The target is a putative transcriptional regulator from Salmonella enterica.

Target sequence: MSEGFRNELEALAAPSREHRRLEAGVMKALLVQLCDGHYLSVAVMEILLGRKAQSIRQNYLKPMVDSKQLKLAFPNKPNSPKQGYTLS

Starting binder sequence: EEEEEEEEEEAEEEEARAIEEAARVIARATGLSADYLLRNPNALRKALIKYMIKLAKSGGSSAEIDYLLSLLIRIKRLRRRLREREESQ

Predicted structure:
């Protein structure tokens, strides 16, 4: 991951780190921006958003995949620890 | 092929309407020019996120925030589709 790309993602995710609580739709909007054009793991999202990985999966990623807003890198292994997410 | 082209045109028109609607909403909320926002996708994106945060903090409805999310997704998909079309030419 290039330094410029990492800086771009950090800037996009900044509102999640700057606000203790954000509405679910706002959080989903941040995830849409982070996942546009590439796959991201929840481990990377945890660092970028400053939120627990389990919370990100349960509150945002699962509903977004179910509604086809995001898609999985490994759809046949939905709970894979190596799973990635991208904008559908 | 003619049917596929019509489906793509309809999708592009719908997504263009989403961009125009987002620009109008944000222009009304911020005082920025809608034409400026239409010509500057990064500015529109940043303003849309900022407005969604403002709504959330002021007790705005989750339905309105979800609607704005749907506009953001439609805009992103249009831009992806246009990029892919340019790369295939």
């Amino acid at each position: 991951m290039s330094e410029g790309f990492r800086n771009e993602l950090e800037a996009l995710a900044a509102p999640s780190r700057e606000h203790r609580r954000l509405e679910a739709g706002v959080m989903k909007a941040l995830l849409v921006q982070l996942c546009d054009g590439h796959y991201l793991s929840v481990a990377v999202m945890e660092i970028l958003l400053g939120r627990k990985a389990q919370s990100i999966r349960q509150n945002y990623l699962k509903p977004m995949v179910d509604s086809k807003q995001l898609k999985l890198a490994f759809p046949n292994k939905p709970n894979s620890p190596k799973q990635g997410y991208t904008l559908s | 092929e003619e049917e596929e082209e019509e489906e793509e045109e309809e999708a592009e028109e719908e997504e263009a309407r989403a961009i125009e609607e987002a620009a109008r909403v944000i222009a009304r909320a911020t005082g920025l020019s809608a034409d400026y926002l239409l010509r500057n996708p990064n500015a529109l994106r940043k303003a849309l996120i900022k407005y969604m945060i403002k709504l959330a903090k002021s007790g705005g409805s989750s339905a309105e925030i979800d609607y704005l999310l749907s506009l953001l997704i439609r805009i992103k998909r249009l831009r992806r589709r246009l990029r892919e079309r340019e790369e295939s030419q």

All structures and effects described here are computed predictions, and no binding was measured.

## Step 1: positions 45 and 66

After the binder replacements arginine 45 to alanine and aspartate 66 to glutamate, predicted binding moves upward relative to the starting design. Asp66, in the binder's fourth helix, lies near the like charge of target Glu23; the longer Glu66 instead forms a salt bridge with target Lys28. Ala45 gives up most of the arginine's packing on target Gln33, while binder Ser62 gains a hydrogen bond to Glu23. Trading repulsion for attraction plausibly helps, though neither replacement is tested alone. This design becomes the parent, on which further replacements are made.

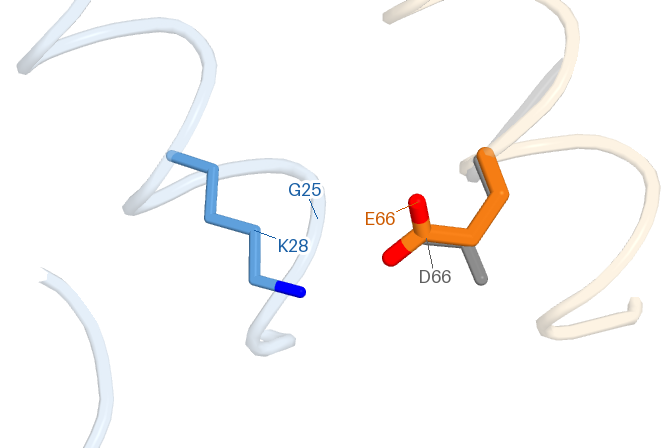
Aspartate 66 to glutamate beside target Gly25 and Lys28, with the old side chain gray, the new one orange and target residues blue. Here and below, any dashes link polar atoms that lie close in one sampled model; the text follows the consensus of the predictions, so the two can differ.

## Step 2: positions 52 and 69

As a variant of the parent, the design with methionine 52 to arginine and leucine 69 to valine is predicted to be a much weaker binder. Arg52 pairs with target Glu23 but leaves target Ala29, as does binder Leu72. Val69 still touches target Lys28 and Ala29 and adds Gly25. Poorer nonpolar cover of Ala29 may outweigh the new salt bridge. The parent is kept.

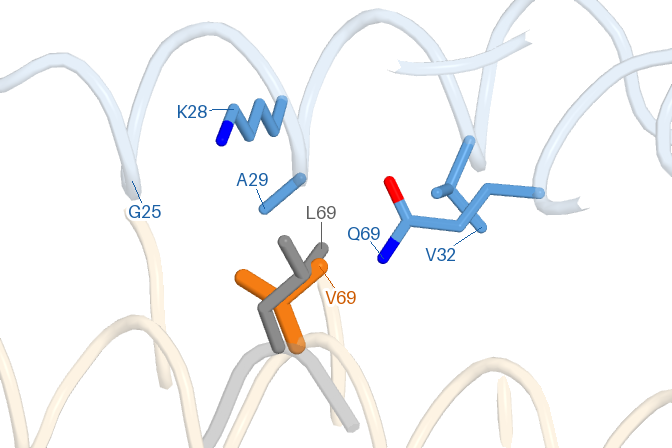
Leucine 69 to valine, with target Gly25, Lys28, Ala29 and Val32.

## Step 3: positions 69 and 80

When leucine 69 to alanine and arginine 80 to glutamine are introduced into the parent, modelled binding is greatly weakened. Ala69 touches only target Gly25, leaving Lys28 and Ala29. Gln80 loses the arginine's hydrogen bonds to the backbone of target Leu87 and Ser88, and binder Arg77 loses its backbone bonds too. Both packing and polar anchoring suffer, and neither replacement is retained.

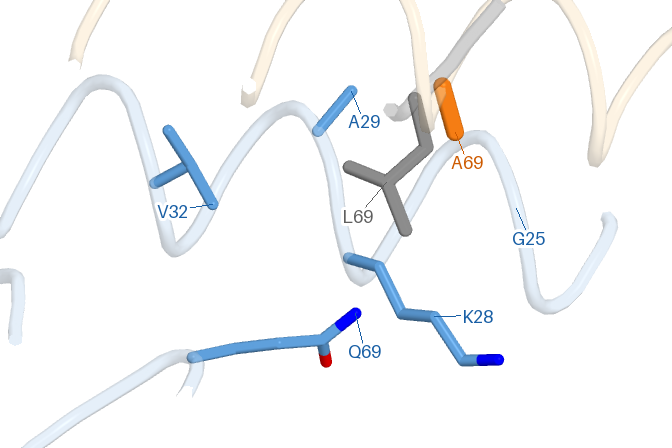
Leucine 69 to alanine, with target Gly25, Lys28 and Ala29.

## Step 4: positions 65 and 76

With isoleucine 65 to methionine and lysine 76 to glutamate on the binder, predicted binding is down against the parent. Lys76 forms a salt bridge with target Asp36; Glu76 puts a like charge there, although it keeps a hydrogen bond to target Gln33. Met65 loses the isoleucine's contact with target Gly25. Repulsion and looser packing may both contribute, and the parent stands.

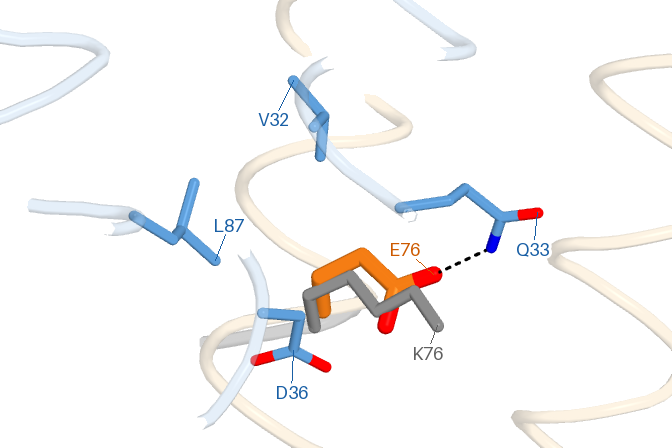
Lysine 76 to glutamate, with target Val32, Gln33, Asp36 and Leu87.

## Step 5: positions 43 and 69

After alanine 43 to glutamate and leucine 69 to alanine, the model puts binding far below that of the parent. Binder position 43 has no stable contact with the target in either form, while Ala69 again loses target Lys28 and Ala29. This points toward position 69, where a methyl group probably cannot fill the space that leucine occupies. Both replacements are dropped.

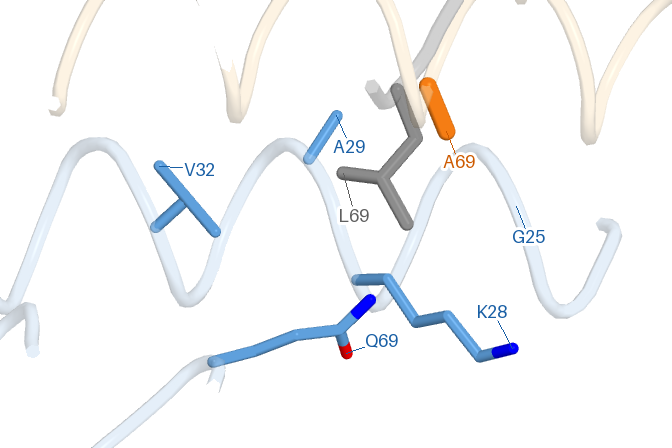
Leucine 69 to alanine, shown against target Gly25, Lys28, Ala29 and Val32.

## Step 6: positions 65 and 73

The variant with isoleucine 65 to leucine and isoleucine 73 to valine is expected to bind more weakly than the parent. Leu65, like methionine before it, misses target Gly25, and in both variants binder Ser62 loses its bond to target Glu23. Val73 keeps target Val32 but no longer reaches target Gln69. Shape seems to matter even among similar nonpolar side chains, and both isoleucines stay.

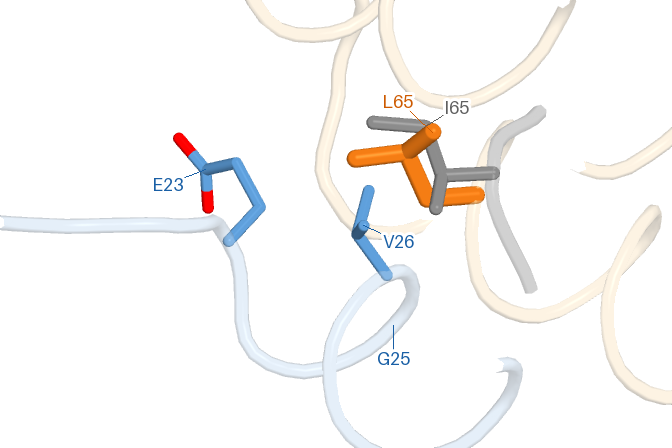
Isoleucine 65 to leucine, with target Glu23, Gly25 and Val26.

## Step 7: positions 45 and 69

When alanine 45 to lysine and leucine 69 to serine enter the parent, predicted binding is sharply weakened. The model finds no reliable arrangement of the complex, so new contacts cannot be read. A small polar serine is presumably a poor substitute for leucine against target Lys28 and Ala29, though the lysine may share responsibility. The parent is unchanged.

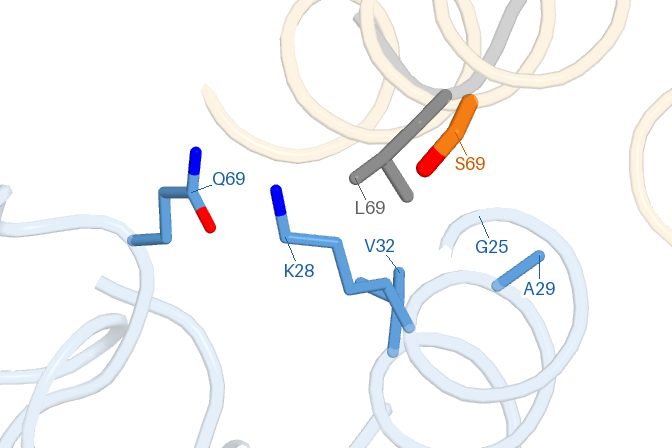
Leucine 69 to serine, with target Gly25, Lys28 and Ala29.

## Step 8: positions 72 and 80

With leucine 72 to phenylalanine and arginine 80 to glutamate, computed binding is down from the parent. Phe72 keeps the leucine's packing on target Ala29 and Val32 and adds Gln33. Glu80 makes no lasting contact, and binder Arg77 lets go of target Ser88. A carboxylate cannot donate hydrogen bonds to backbone carbonyls as arginine does, which may explain the decline. The pair is discarded.

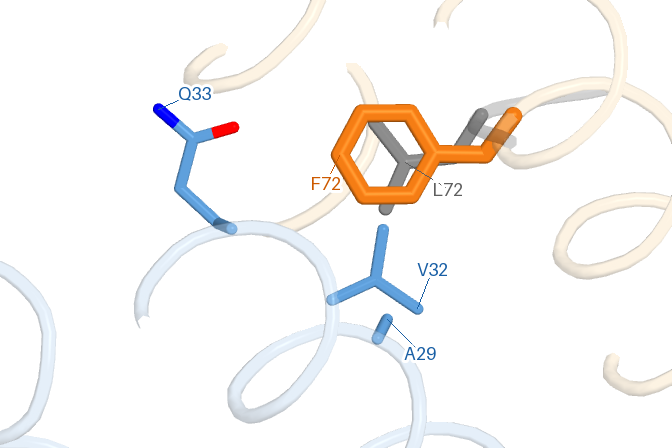
Leucine 72 to phenylalanine, with target Ala29, Val32 and Gln33.

## Step 9: positions 57 and 76

After lysine 57 to aspartate and lysine 76 to tyrosine, predicted binding moves neither up nor down appreciably from the parent. Asp57 only grazes target His19, to which the lysine hydrogen-bonds. Tyr76 forgoes the salt bridge but lies against target Val32, Gln33 and Asp36 and keeps the bond to Gln33. Its broad ring may compensate for the losses. With no gain, the parent stays.

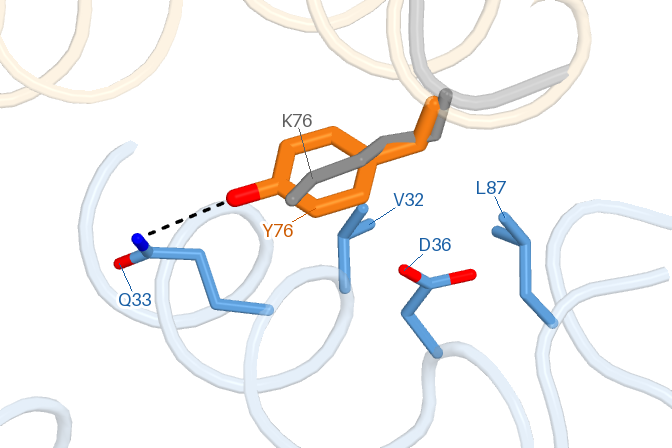
Lysine 76 to tyrosine, with target Val32, Gln33, Asp36 and Leu87.

## Step 10: positions 69 and 80

The variant with leucine 69 to tryptophan and arginine 80 to tryptophan is modelled as a far weaker binder than the parent. No trustworthy placement on the target emerges. An indole may be too bulky for the leucine's place against target Lys28 and Ala29, and is unlikely to reproduce the backbone bonds of binder Arg80. Neither is carried forward.

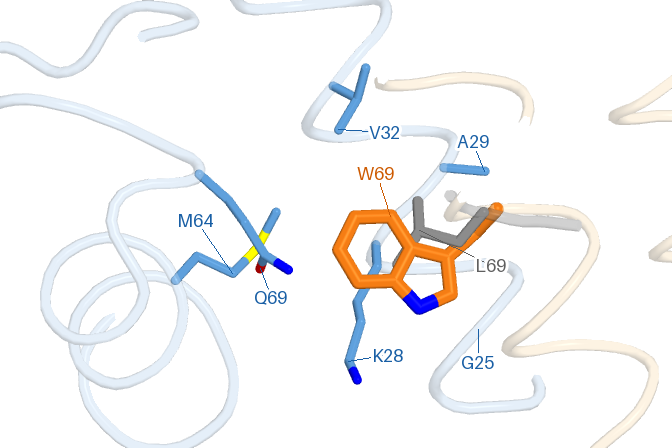
Leucine 69 to tryptophan, with target Lys28, Ala29, Val32 and Met64.

## Step 11: positions 56 and 72

When alanine 56 to serine and leucine 72 to asparagine are introduced, expected binding is weakened relative to the parent. Ser56 rests against target Glu23 just as alanine does. Asn72, however, loses target Ala29 and scarcely reaches Val32. A polar amide suits this nonpolar patch poorly, making it the likelier cause. The parent is retained.

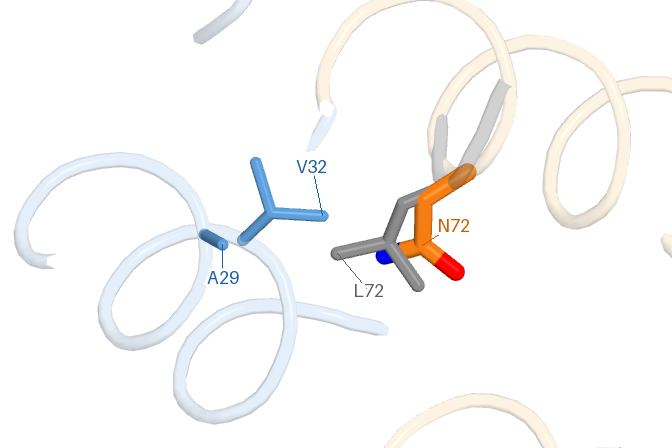
Leucine 72 to asparagine, with target Ala29 and Val32.

## Step 12: positions 56 and 57

With alanine 56 to valine and lysine 57 to leucine, predicted binding is far down against the parent. Val56 adds contact with target Val26, and Leu57 touches target His19 without a hydrogen bond. Binder Glu66 loses its salt bridge to target Lys28 and lies near Glu23 instead. Since step 9 tolerates losing the His19 bond, extra bulk at 56 may be shifting the binder. Both replacements are set aside.

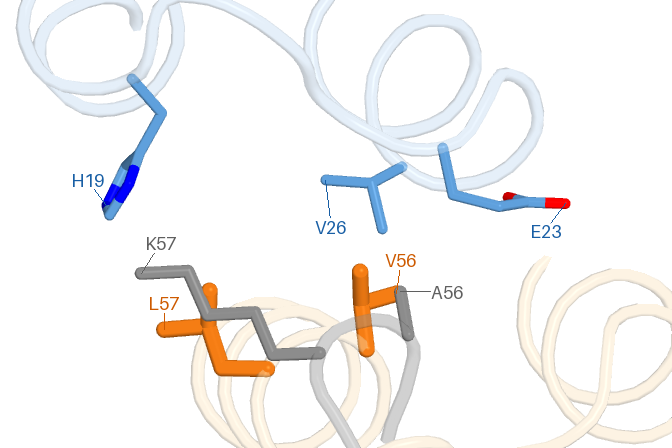
Alanine 56 to valine and lysine 57 to leucine, with target His19, Glu23 and Val26.

## Step 13: positions 30 and 49

After threonine 30 to alanine and isoleucine 49 to valine, modelled binding moves upward from the parent. Position 30, in the binder's first helix, makes no steady target contact. Val49, in the third, keeps target Gln33 but gives up Ala29 and Leu30, while binder Ile73 gains target Leu87. The contacts do not clearly explain the improvement; alanine's preference for helices or a subtle reseating could contribute. This design is the new parent.

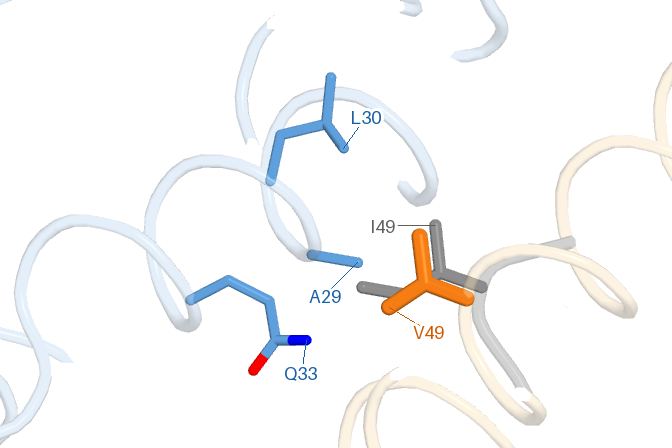
Isoleucine 49 to valine, with target Ala29, Leu30 and Gln33.

## Step 14: positions 72 and 77

As a variant of this parent, the design with leucine 72 to proline and arginine 77 to leucine is predicted to bind much more weakly. Its position on the target is uncertain. Proline probably distorts the binder's fourth helix, and a leucine side chain cannot make the arginine's hydrogen bonds to the backbone of target Lys68 and Ser88. Neither is kept.

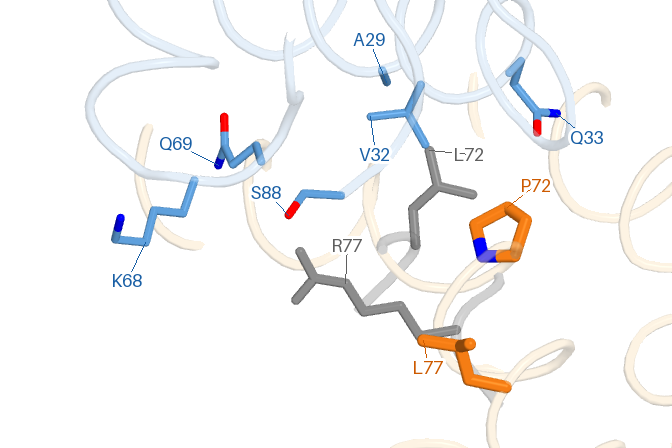
Leucine 72 to proline and arginine 77 to leucine, laid onto the parent's pose, with target Ala29, Val32, Lys68 and Ser88.

## Step 15: positions 29 and 70

When alanine 29 to serine and serine 70 to aspartate are introduced into the binder, predicted binding is left essentially unchanged from the parent. Neither position holds a stable contact with the target before or after, which probably explains the tolerance. The parent remains.

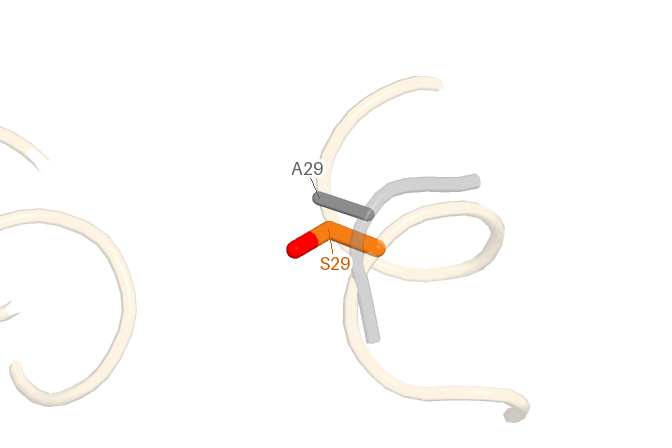
Alanine 29 to serine on the binder, with no target residue near enough to draw.

## Step 16: positions 39 and 53

With arginine 39 to serine and isoleucine 53 to leucine, computed binding is flat against the parent. Binder position 39 has no lasting target contact, and Leu53 rests on target Pro15 as isoleucine does. This nonpolar contact appears to accept either branching pattern, but the pair brings no advantage and is not adopted.

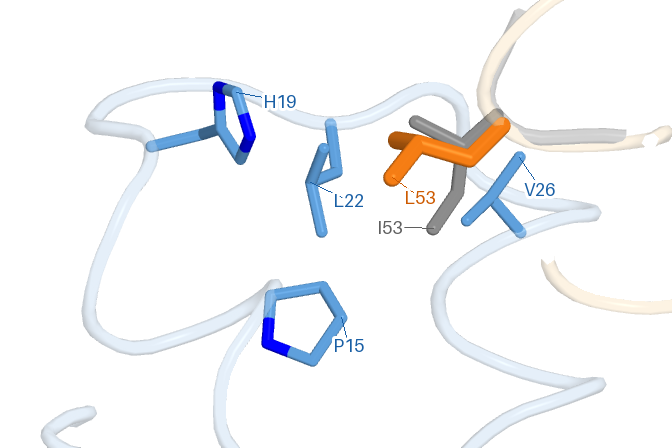
Isoleucine 53 to leucine, with target Pro15, His19, Leu22 and Val26.

## Step 17: positions 66 and 72

After glutamate 66 to methionine and leucine 72 to glycine, predicted binding falls far below that of the parent. The model cannot place the binder with confidence. Methionine has no charge to pair with target Lys28, and glycine offers no side chain to target Ala29 and Val32 and may loosen the helix. The parent is kept.

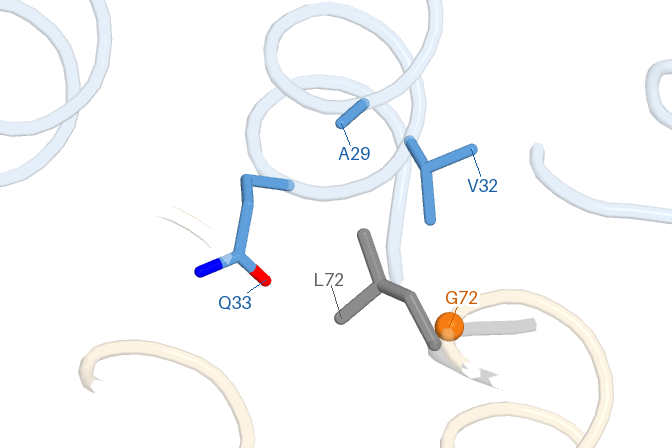
Leucine 72 to glycine, laid onto the parent's pose, with target Ala29, Val32 and Gln33.

## Step 18: positions 56 and 69

The variant with alanine 56 to lysine and leucine 69 to threonine is expected to be a much weaker binder than the parent. Lys56 forms a salt bridge with target Glu23, and Thr69 hydrogen-bonds to the backbone of target Gly25 while still touching Lys28 and Ala29. Yet binder Val49 loses target Gln33, and binder Lys57 its bond to His19. The new polar contacts apparently cannot make up for a poorer fit, and both replacements are dropped.

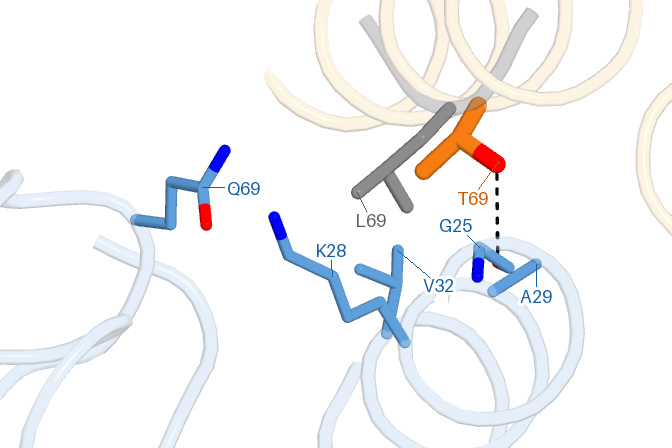
Leucine 69 to threonine, with target Gly25, Lys28, Ala29 and Val32.

## What the target wants

The best design is that of step 13, predicted to bind far better than the start and with a confidently modelled interface. It carries arginine 45 to alanine, aspartate 66 to glutamate, threonine 30 to alanine and isoleucine 49 to valine.

Final binder sequence: EEEEEEEEEEAEEEEARAIEEAARVIARAAGLSADYLLRNPNALAKALVKYMIKLAKSGGSSAEIEYLLSLLIRIKRLRRRLREREESQ

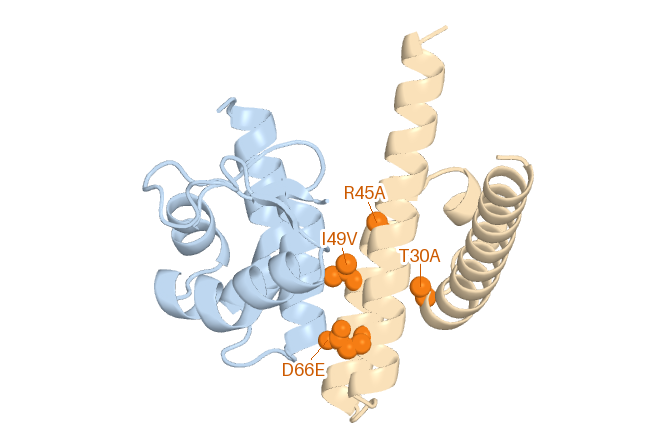
The whole final complex, with the target pale blue, the binder pale orange and side chains that differ from the start as orange spheres.

The predictions favor a closely fitted nonpolar face on the binder's fourth helix: Ile65 against target Gly25, Leu69 against Lys28 and Ala29, Leu72 against Ala29 and Val32, and Ile73 against Val32, Gln69 and Leu87. Leu69 looks most demanding, since every variant replacing it fares much worse, though always alongside a second replacement. The third helix adds binder Val49 on target Gln33, Met52 on Ala29 and isoleucine or leucine 53 on Pro15, with a small alanine preferred at 56.

Around this core, the model favors binder Glu66 pairing with target Lys28, lysine or possibly tyrosine at 76 beside target Asp36, and binder Arg77 and Arg80 bonding to the backbone of target Lys68, Leu87 and Ser88. It argues against acidic side chains close to target Glu23 or Asp36, proline or glycine at binder position 72, and giving up well-fitted nonpolar packing for an added salt bridge or hydrogen bond.